# Editing a minibinder against flavodoxin

The target is flavodoxin from Mycobacteriales.

Target sequence: MRSLIVCASRSHGNTRLVADRMAEVLDAEVVTPESVDPDTVGDYDLVGFGSGIYYMMADARLRKLIRLLPAADHHTAAFTFFTSGAREIPLLGYHRPIREKLEQKGFEVIGSFSCRGFDTVGPFGFIGGINRDRPNDHDLDRAAAFAARVRKRAAGSQAAS

Starting binder sequence: MTEEERRQIEAALATLQRMHDAGEGDPEIVMQLQGRGQYMLDNPDEVDSIDIRSFLEEVAAIA

This is the structural model for those sequences.
Amino acid sequence: MRSLIVCASRSHGNTRLVADRMAEVLDAEVVTPESVDPDTVGDYDLVGFGSGIYYMMADARLRKLIRLLPAADHHTAAFTFFTSGAREIPLLGYHRPIREKLEQKGFEVIGSFSCRGFDTVGPFGFIGGINRDRPNDHDLDRAAAFAARVRKRAAGSQAAS
Amino acid sequence: MTEEERRQIEAALATLQRMHDAGEGDPEIVMQLQGRGQYMLDNPDEVDSIDIRSFLEEVAAIA
């Protein structure tokens, strides 16, 4: 199984820590949105898309890459992951626009993960300051467990095809 | 961003401001949605109709 993780992370590297832990579980390449050819992303068996959350939205570089992805009926398995200073609640909905855009490009989104991180910027400009010890080892263990579940789900989907 | 989409975002922000002033809803959720709406108005080239619809639906769900 070929796995790719596309990660937009700012200078503090909080989202990259999560991506690297998941990459260990998935044996995945970790790339930035600007360093990957959009035409090649759908050739993988499993693709993770992640960034920090800024203004309650995914990083602009990740959003730009997703816009550039070719639309095709490939059904490549995908997951999303985010670090945020805001509460991790589904109602805030920053996952849904990204999921919908990926599905319009032909991906099958099979999971989503989030945890708190320090370098996020919210409507107050500095929500992440109270999370300066996040992600911690427990958050990274949660990320590894999530990656294992997604790996298993993606392997099951390949067998059924 | 279309002119109609801009008007819809502005109307939703007015709703959120009214909720904030009245102490209605979860203040953290209201405040986060205010930030997202203003970001989209300030950066129209960085958002699309999916982003805007998602925002409008979330405001409607709590209003």

All structures and binding outcomes here are computed, not measured.

## 1. R36→Q

Binder R36, in helix 2, lies against target M56 and M57 and hydrogen-bonds to the M56 backbone. Can you tell whether R36→Q affects binding?

It seems to: predicted binding improves greatly. Q36 gives up the hydrogen bond but keeps both methionines and adds target Y55. A shorter, neutral side chain probably fits this largely nonpolar patch better. This mutant becomes the template, the best design so far, on which further edits are made.

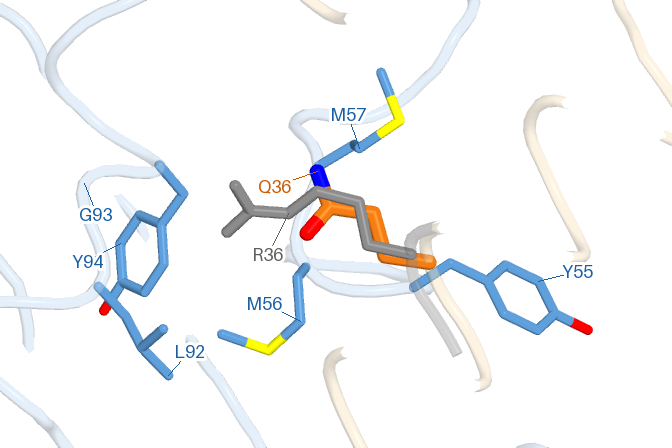
R36→Q beside target Y55, M56 and M57, with the old side chain gray, the new one orange and target residues blue. In every panel, a dashed line is a polar contact in that particular model; some don't hold up in repeat predictions, and the text doesn't count them.

## 2. Q36→R and E58→S

Binder Q36 touches target Y55, M56 and M57, while E58, in helix 3, meets target L92 and hydrogen-bonds to the G93 backbone. Would dropping Q36→R with E58→S from the panel mean missing a better binder?

No, predicted binding declines sharply, and the template stays. R36 loses Y55 and S58 retains only L92, although binder L33 gains contact with target M56. Undoing the first edit probably explains much of the decline, and the lost G93 bond may add to it.

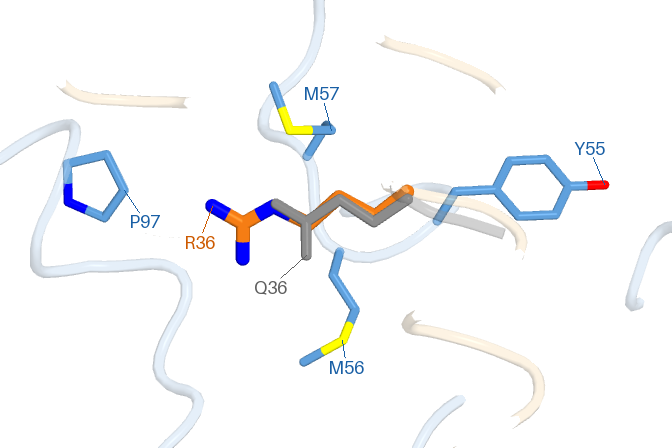
Q36→R beside target Y55, M56, M57 and P97.

## 3. S54→H and E58→D

In helix 3, binder S54 rests on target P97, and E58 contacts target L92 and G93. Do S54→H and E58→D bring about stronger binding than the template's?

Yes, stronger binding is predicted, and both edits enter the template. H54 keeps P97, lies against target R96 and hydrogen-bonds to R96 and E100. D58 keeps L92 and trades the G93 bond for a salt bridge with R96. Elsewhere, binder I29 loses target L92. Engaging R96 from two positions plausibly helps, though neither edit can be credited alone.

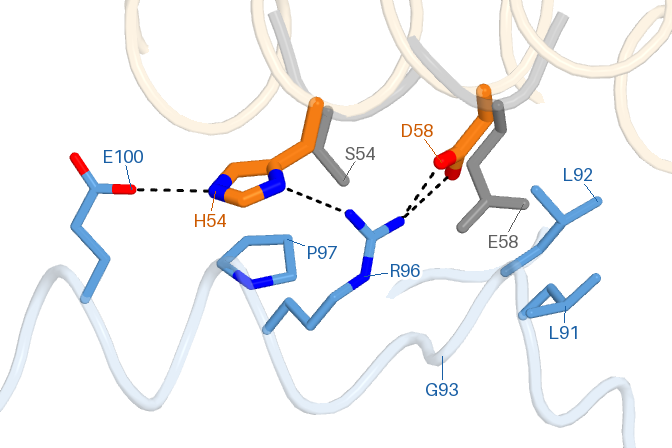
S54→H and E58→D near target L92, R96, P97 and E100.

## 4. Q32→R and Q36→E

In helix 2, binder Q32 touches target M56, and Q36 spans target Y55, M56 and M57. Does making Q32→R and Q36→E together affect binding?

Apparently so: modelled binding weakens, and neither edit is kept. R32 adds target A86, I89 and a hydrogen bond to the R87 backbone, but E36 holds only M56. Glutamate is about the size of glutamine, so its charge may be what suits this patch poorly, outweighing the new arginine contacts.

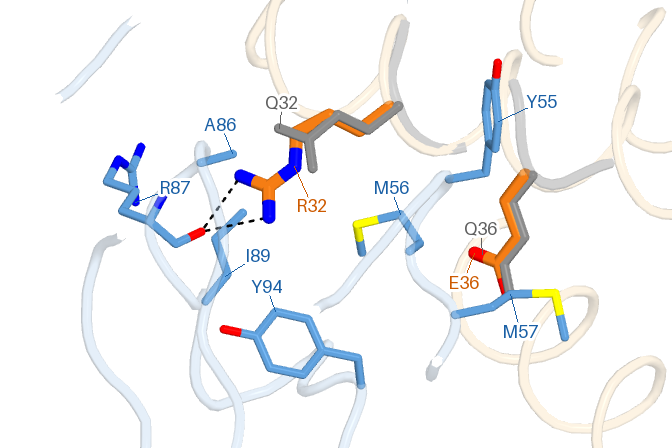
Q32→R and Q36→E near target Y55, M56, M57, A86, R87 and I89.

## 5. I50→L and I62→F

In helix 3, binder I50 nestles against target P97, E100 and K101, while I62 only grazes target L92. Would skipping I50→L with I62→F mean overlooking a better binder?

No, computed binding is far weaker, so the template stands. L50 touches the same three residues, and F62 finds no lasting partner. These contacts do not explain so large a loss. Leucine's different branching or phenylalanine's bulk could be responsible.

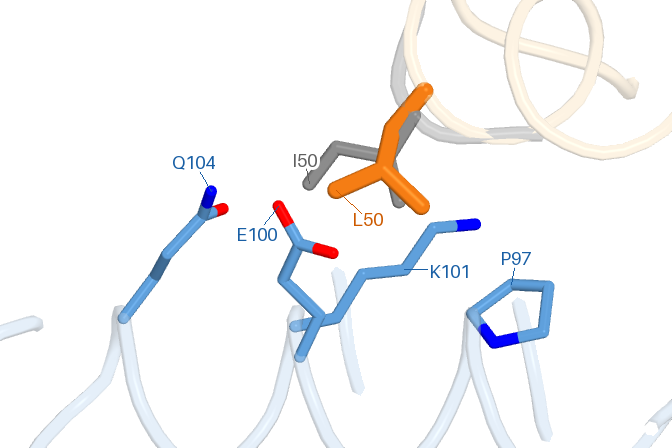
I50→L beside target P97, E100, K101 and Q104.

## 6. I29→D, I50→F and H54→M

Binder I29, in helix 2, lies against target I89. I50 meets target P97, E100 and K101, and H54 engages target R96, P97 and E100. Do I29→D, I50→F and H54→M strengthen binding?

No, the prediction is much worse, and the template is unchanged. The binder cannot be placed reliably on the target, so its new contacts are unknown. A charge beside nonpolar I89, crowding at position 50 and removal of histidine's hydrogen-bonding groups are all possible causes.

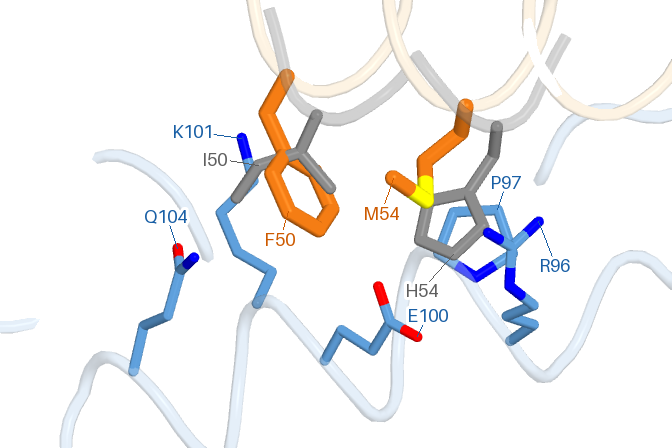
I50→F and H54→M with target R96, P97, E100 and K101.

## 7. H54→S and D58→N

Binder H54 sits on target R96 and P97 and hydrogen-bonds to R96 and E100. D58 touches target L92 and pairs with R96. Can you tell whether H54→S with D58→N alters binding?

It seems to: predicted binding weakens, and the template keeps H54 and D58. S54 retains only P97, and N58 only L92. Serine is short and asparagine is uncharged, so the likely cost is the lost hold on R96 and E100.

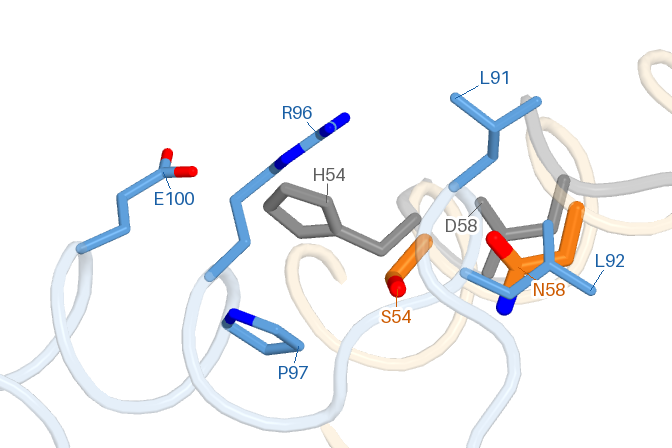
H54→S and D58→N near target L92, R96, P97 and E100.

## 8. V47→A, D51→P and R53→T

Binder V47, in a loop, and D51, in helix 3, both touch target M57. D51 also forms a salt bridge with target K101, as binder R53 does with target E100. Would leaving out the mutant with V47→A, D51→P and R53→T forfeit a better binder?

No, expected binding falls steeply, and the template stays. No dependable bound arrangement emerges. Proline may distort helix 3, and the edits also remove two salt-bridging side chains and shrink a nonpolar one, so the blame cannot be apportioned.

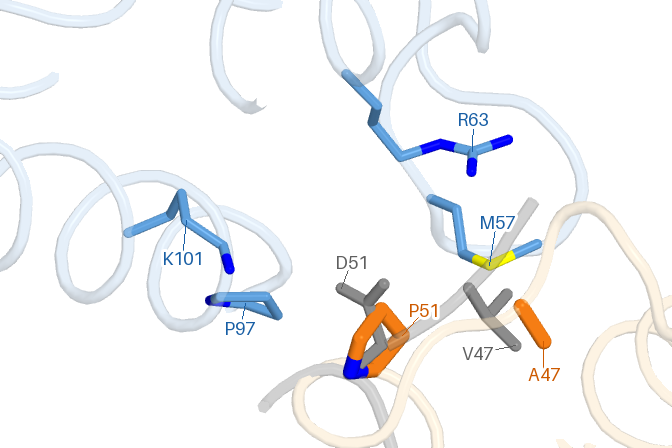
V47→A and D51→P with target M57, R63, P97 and K101.

## 9. D26→W, D51→W and D58→L

Binder D26, in a loop, pairs with target R87. D51 and D58 pair with target K101 and R96 and touch M57 and L92, respectively. Do D26→W, D51→W and D58→L give stronger binding than the template's?

No, modelled binding weakens greatly, and the edits are discarded. W26 merely brushes target I89, L58 keeps only L92, and W51 spreads over target M57, A58, R63, P97 and I98. All three salt bridges vanish, as do the links from binder E28 to R87 and Y39 to R63, and H54's packing against R96. Added nonpolar surface apparently cannot replace these interactions.

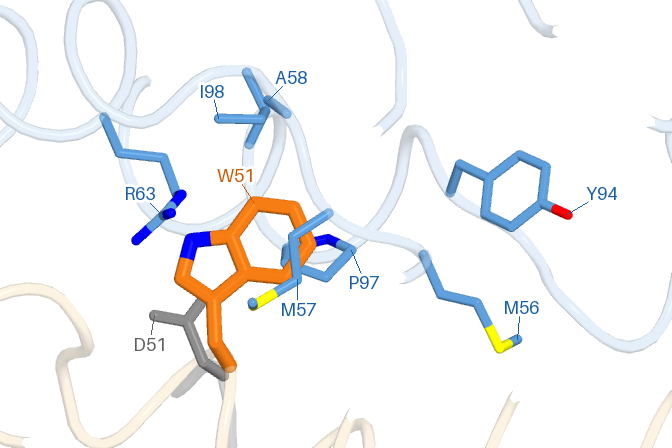
D51→W among target M57, A58, R63, P97 and I98.

## 10. Q32→R, E46→L and H54→Y

Binder Q32 touches target M56, loop residue E46 hydrogen-bonds through its backbone to target R63, and H54 engages target R96, P97 and E100. Do Q32→R, E46→L and H54→Y make a difference to binding?

They seem to: predicted binding improves, and all three join the template. R32 adds target A86, I89 and a hydrogen bond to the R87 backbone. L46 preserves the backbone bond. Y54 lies across R96, P97 and E100, hydrogen-bonding only to E100. Arginine's reach and tyrosine's broad ring are plausible contributors, though their effects are not separated. R32 makes the same contacts in mutant 4, which points to E36 as the problem there.

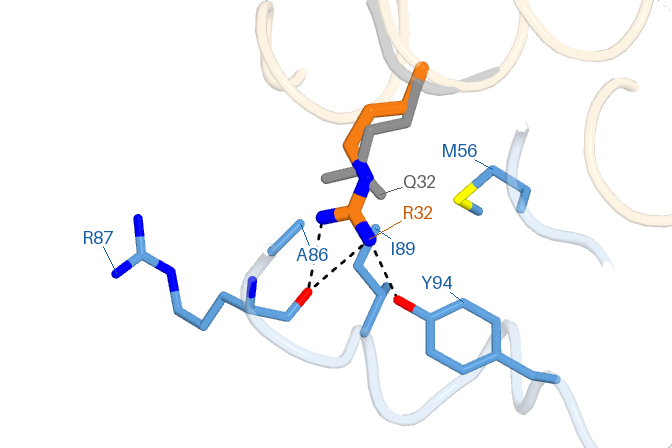
Q32→R beside target M56, A86, R87 and I89.

## 11. I50→N, D51→Y and D58→F

Binder I50 rests against target P97, E100 and K101. D51 contacts target M57 and K101, and D58 contacts target L92 and R96. Would passing over I50→N, D51→Y and D58→F mean missing a better binder?

No, computed binding declines sharply, and the template holds. N50 keeps only P97, bonding to its backbone. Y51 touches target M57, R63, P97 and I98 and bonds to the A58 backbone, while F58 meets target L91 and L92.

Both replaced aspartates lose their salt bridges. Binder D48 also switches from K101 to target R67, Y39 loses its R63 bond, and V47 leaves M57. As in mutant 9, large side chains seem to gain contacts at the expense of more useful ones.

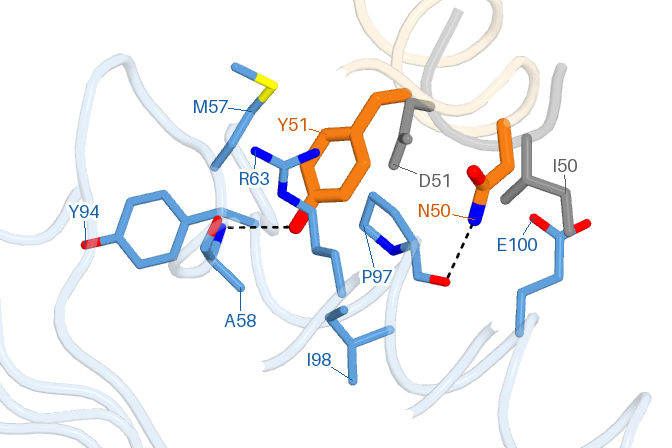
I50→N and D51→Y among target M57, A58, R63, P97 and I98.

## 12. L46→E and D48→E

In the loop before helix 3, the backbone of binder L46 bonds to target R63, and D48 pairs with target K101. Do L46→E and D48→E bring about stronger binding?

No, predicted binding roughly matches that of the template, which is retained. E46 makes the same backbone bond, and E48 keeps the salt bridge while leaning on K101 and target R67. The loop probably tolerates these edits because both polar links survive.

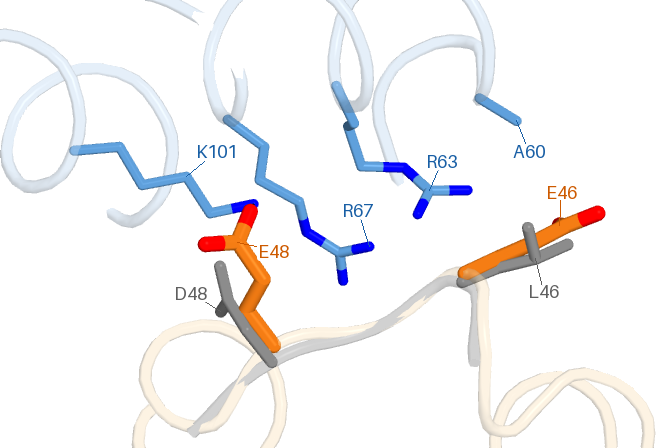
L46→E and D48→E near target A60, R63, R67 and K101.

## 13. E28→L and D51→F

Binder E28, in helix 2, forms a salt bridge with target R87. D51 forms one with target K101 and touches M57. Can you tell whether E28→L with D51→F affects binding?

It appears to: modelled binding weakens, and neither edit is kept. L28 has no stable target contact, and binder R32 loses target I89. F51 touches target M57, R63, P97 and I98 but cannot pair with K101. Losing two salt bridges likely costs more than the ring supplies.

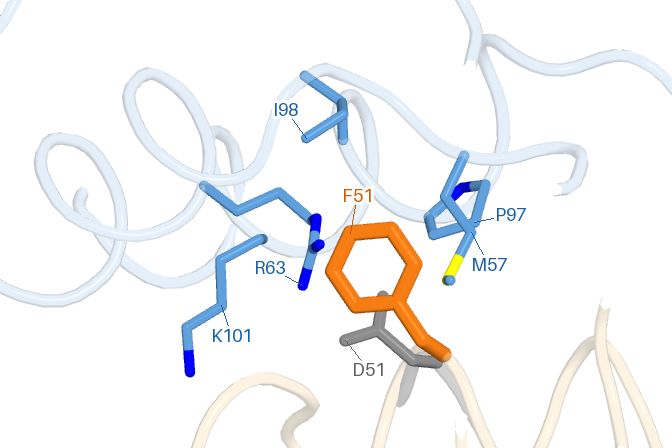
D51→F among target M57, R63, P97, I98 and K101.

## 14. Y54→D

Binder Y54 covers target R96, P97 and E100 and hydrogen-bonds to E100. Would dropping Y54→D from the panel cost a better binder?

No, predicted binding declines, so Y54 stays. D54 keeps P97 and gains a salt bridge with R96, but loses E100. This single edit suggests that the ring's coverage and hydrogen bond are worth more than another charge pair. Aspartate may also be repelled by E100.

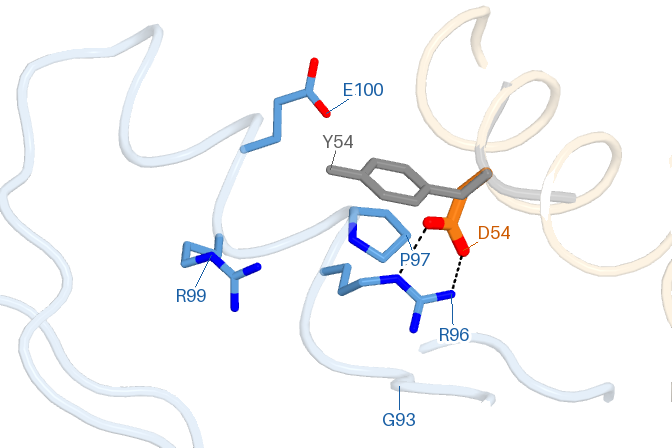
Y54→D beside target R96, P97 and E100.

## 15. D48→E and D51→E

Binder D48 and D51 both pair with target K101, and D51 also touches target M57. Do D48→E and D51→E yield stronger binding than the template's?

No, weaker binding is expected, and the template stands. E48 bridges to both K101 and target R67, but E51 only skims target R63 and P97. Binder M40 and V47 lose M57 as well. Since D48→E is tolerated in mutant 12, D51→E is the likelier cause, suggesting that length matters here even when charge is preserved.

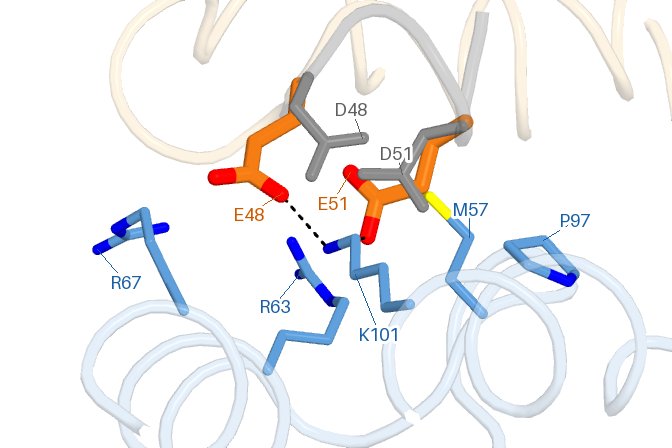
D48→E and D51→E near target M57, R63, R67, P97 and K101.

## 16. H20→K and L46→E

Binder H20, in helix 1, has no persistent target contact, and L46 bonds to target R63 through its backbone. Does H20→K with L46→E affect binding?

It doesn't appear to: computed binding is about the same, and the template is unchanged. K20 also lacks a regular partner, and E46 keeps the backbone bond. As in mutant 12, the choice between leucine and glutamate at position 46 seems to matter little.

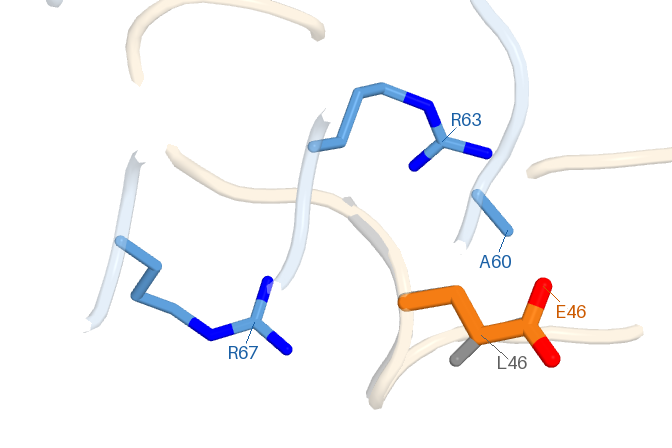
L46→E beside target A60, R63 and R67.

## 17. R32→Q and Y54→S

Binder R32 reaches target M56, A86, I89 and the R87 backbone, while Y54 covers target R96, P97 and E100. Would setting aside R32→Q with Y54→S mean missing a better binder?

No, predicted binding declines, and the template stays. Q32 touches only M56. S54 keeps P97 and hydrogen-bonds to R96 but loses E100. Binder E57 gains a salt bridge with R96, while M40 loses target M57. The new polar links apparently do not make up for the reduced reach of two smaller side chains.

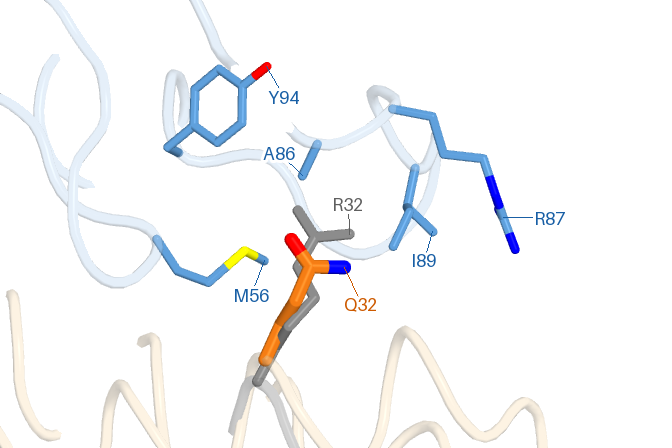
R32→Q beside target M56, A86, R87 and I89.

## What this target wants from a binder

The best design overall is mutant 10, which is predicted to bind far better than the starting binder. It carries Q32→R, R36→Q, E46→L, S54→Y and E58→D.

Final binder sequence: MTEEERRQIEAALATLQRMHDAGEGDPEIVMRLQGQGQYMLDNPDLVDSIDIRYFLEDVAAIA

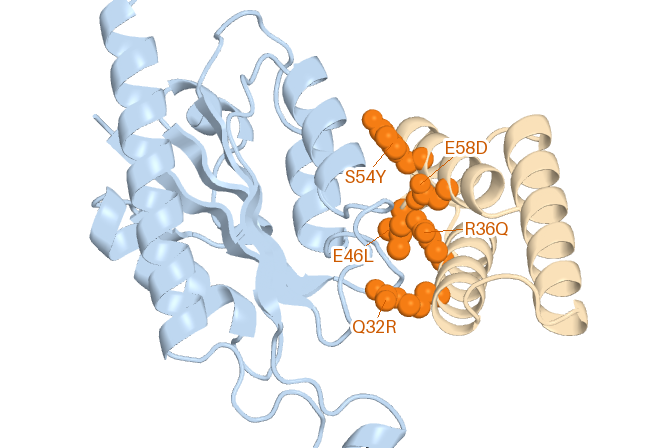
The final complex, with the target pale blue, the binder pale orange and side chains that differ from the start as orange spheres.

In binder helix 2, the predictions favor neutral glutamine at 36 against target Y55, M56 and M57, the one improvement traced to a single edit. Binder Y39, M40 and loop residue V47 help cover that patch. The favored design also has a long arginine at 32 reaching target A86, R87 and I89, with acidic E28 and nonpolar I29 alongside, though the evidence for these comes from combined edits.

In and just before helix 3, the predictions favor tyrosine at 54, a hydrogen-bonding ring spanning target R96, P97 and E100, and retaining isoleucine at 50. They also favor complementary charges: acids at binder 48 and 51 facing target K101, aspartate at 58 facing target R96, and arginine at 53 facing target E100. Position 48 seems to accept either acid, whereas 51 appears to prefer aspartate. Positions 20 and 46 tolerate the alternatives tried.

The predictions argue against arginine or glutamate at 36, serine or aspartate at 54, and proline or aromatic rings at 51. Every mutant that trades salt-bridging acids for bulky nonpolar side chains is predicted to bind less well, even where a new side chain touches more of the target.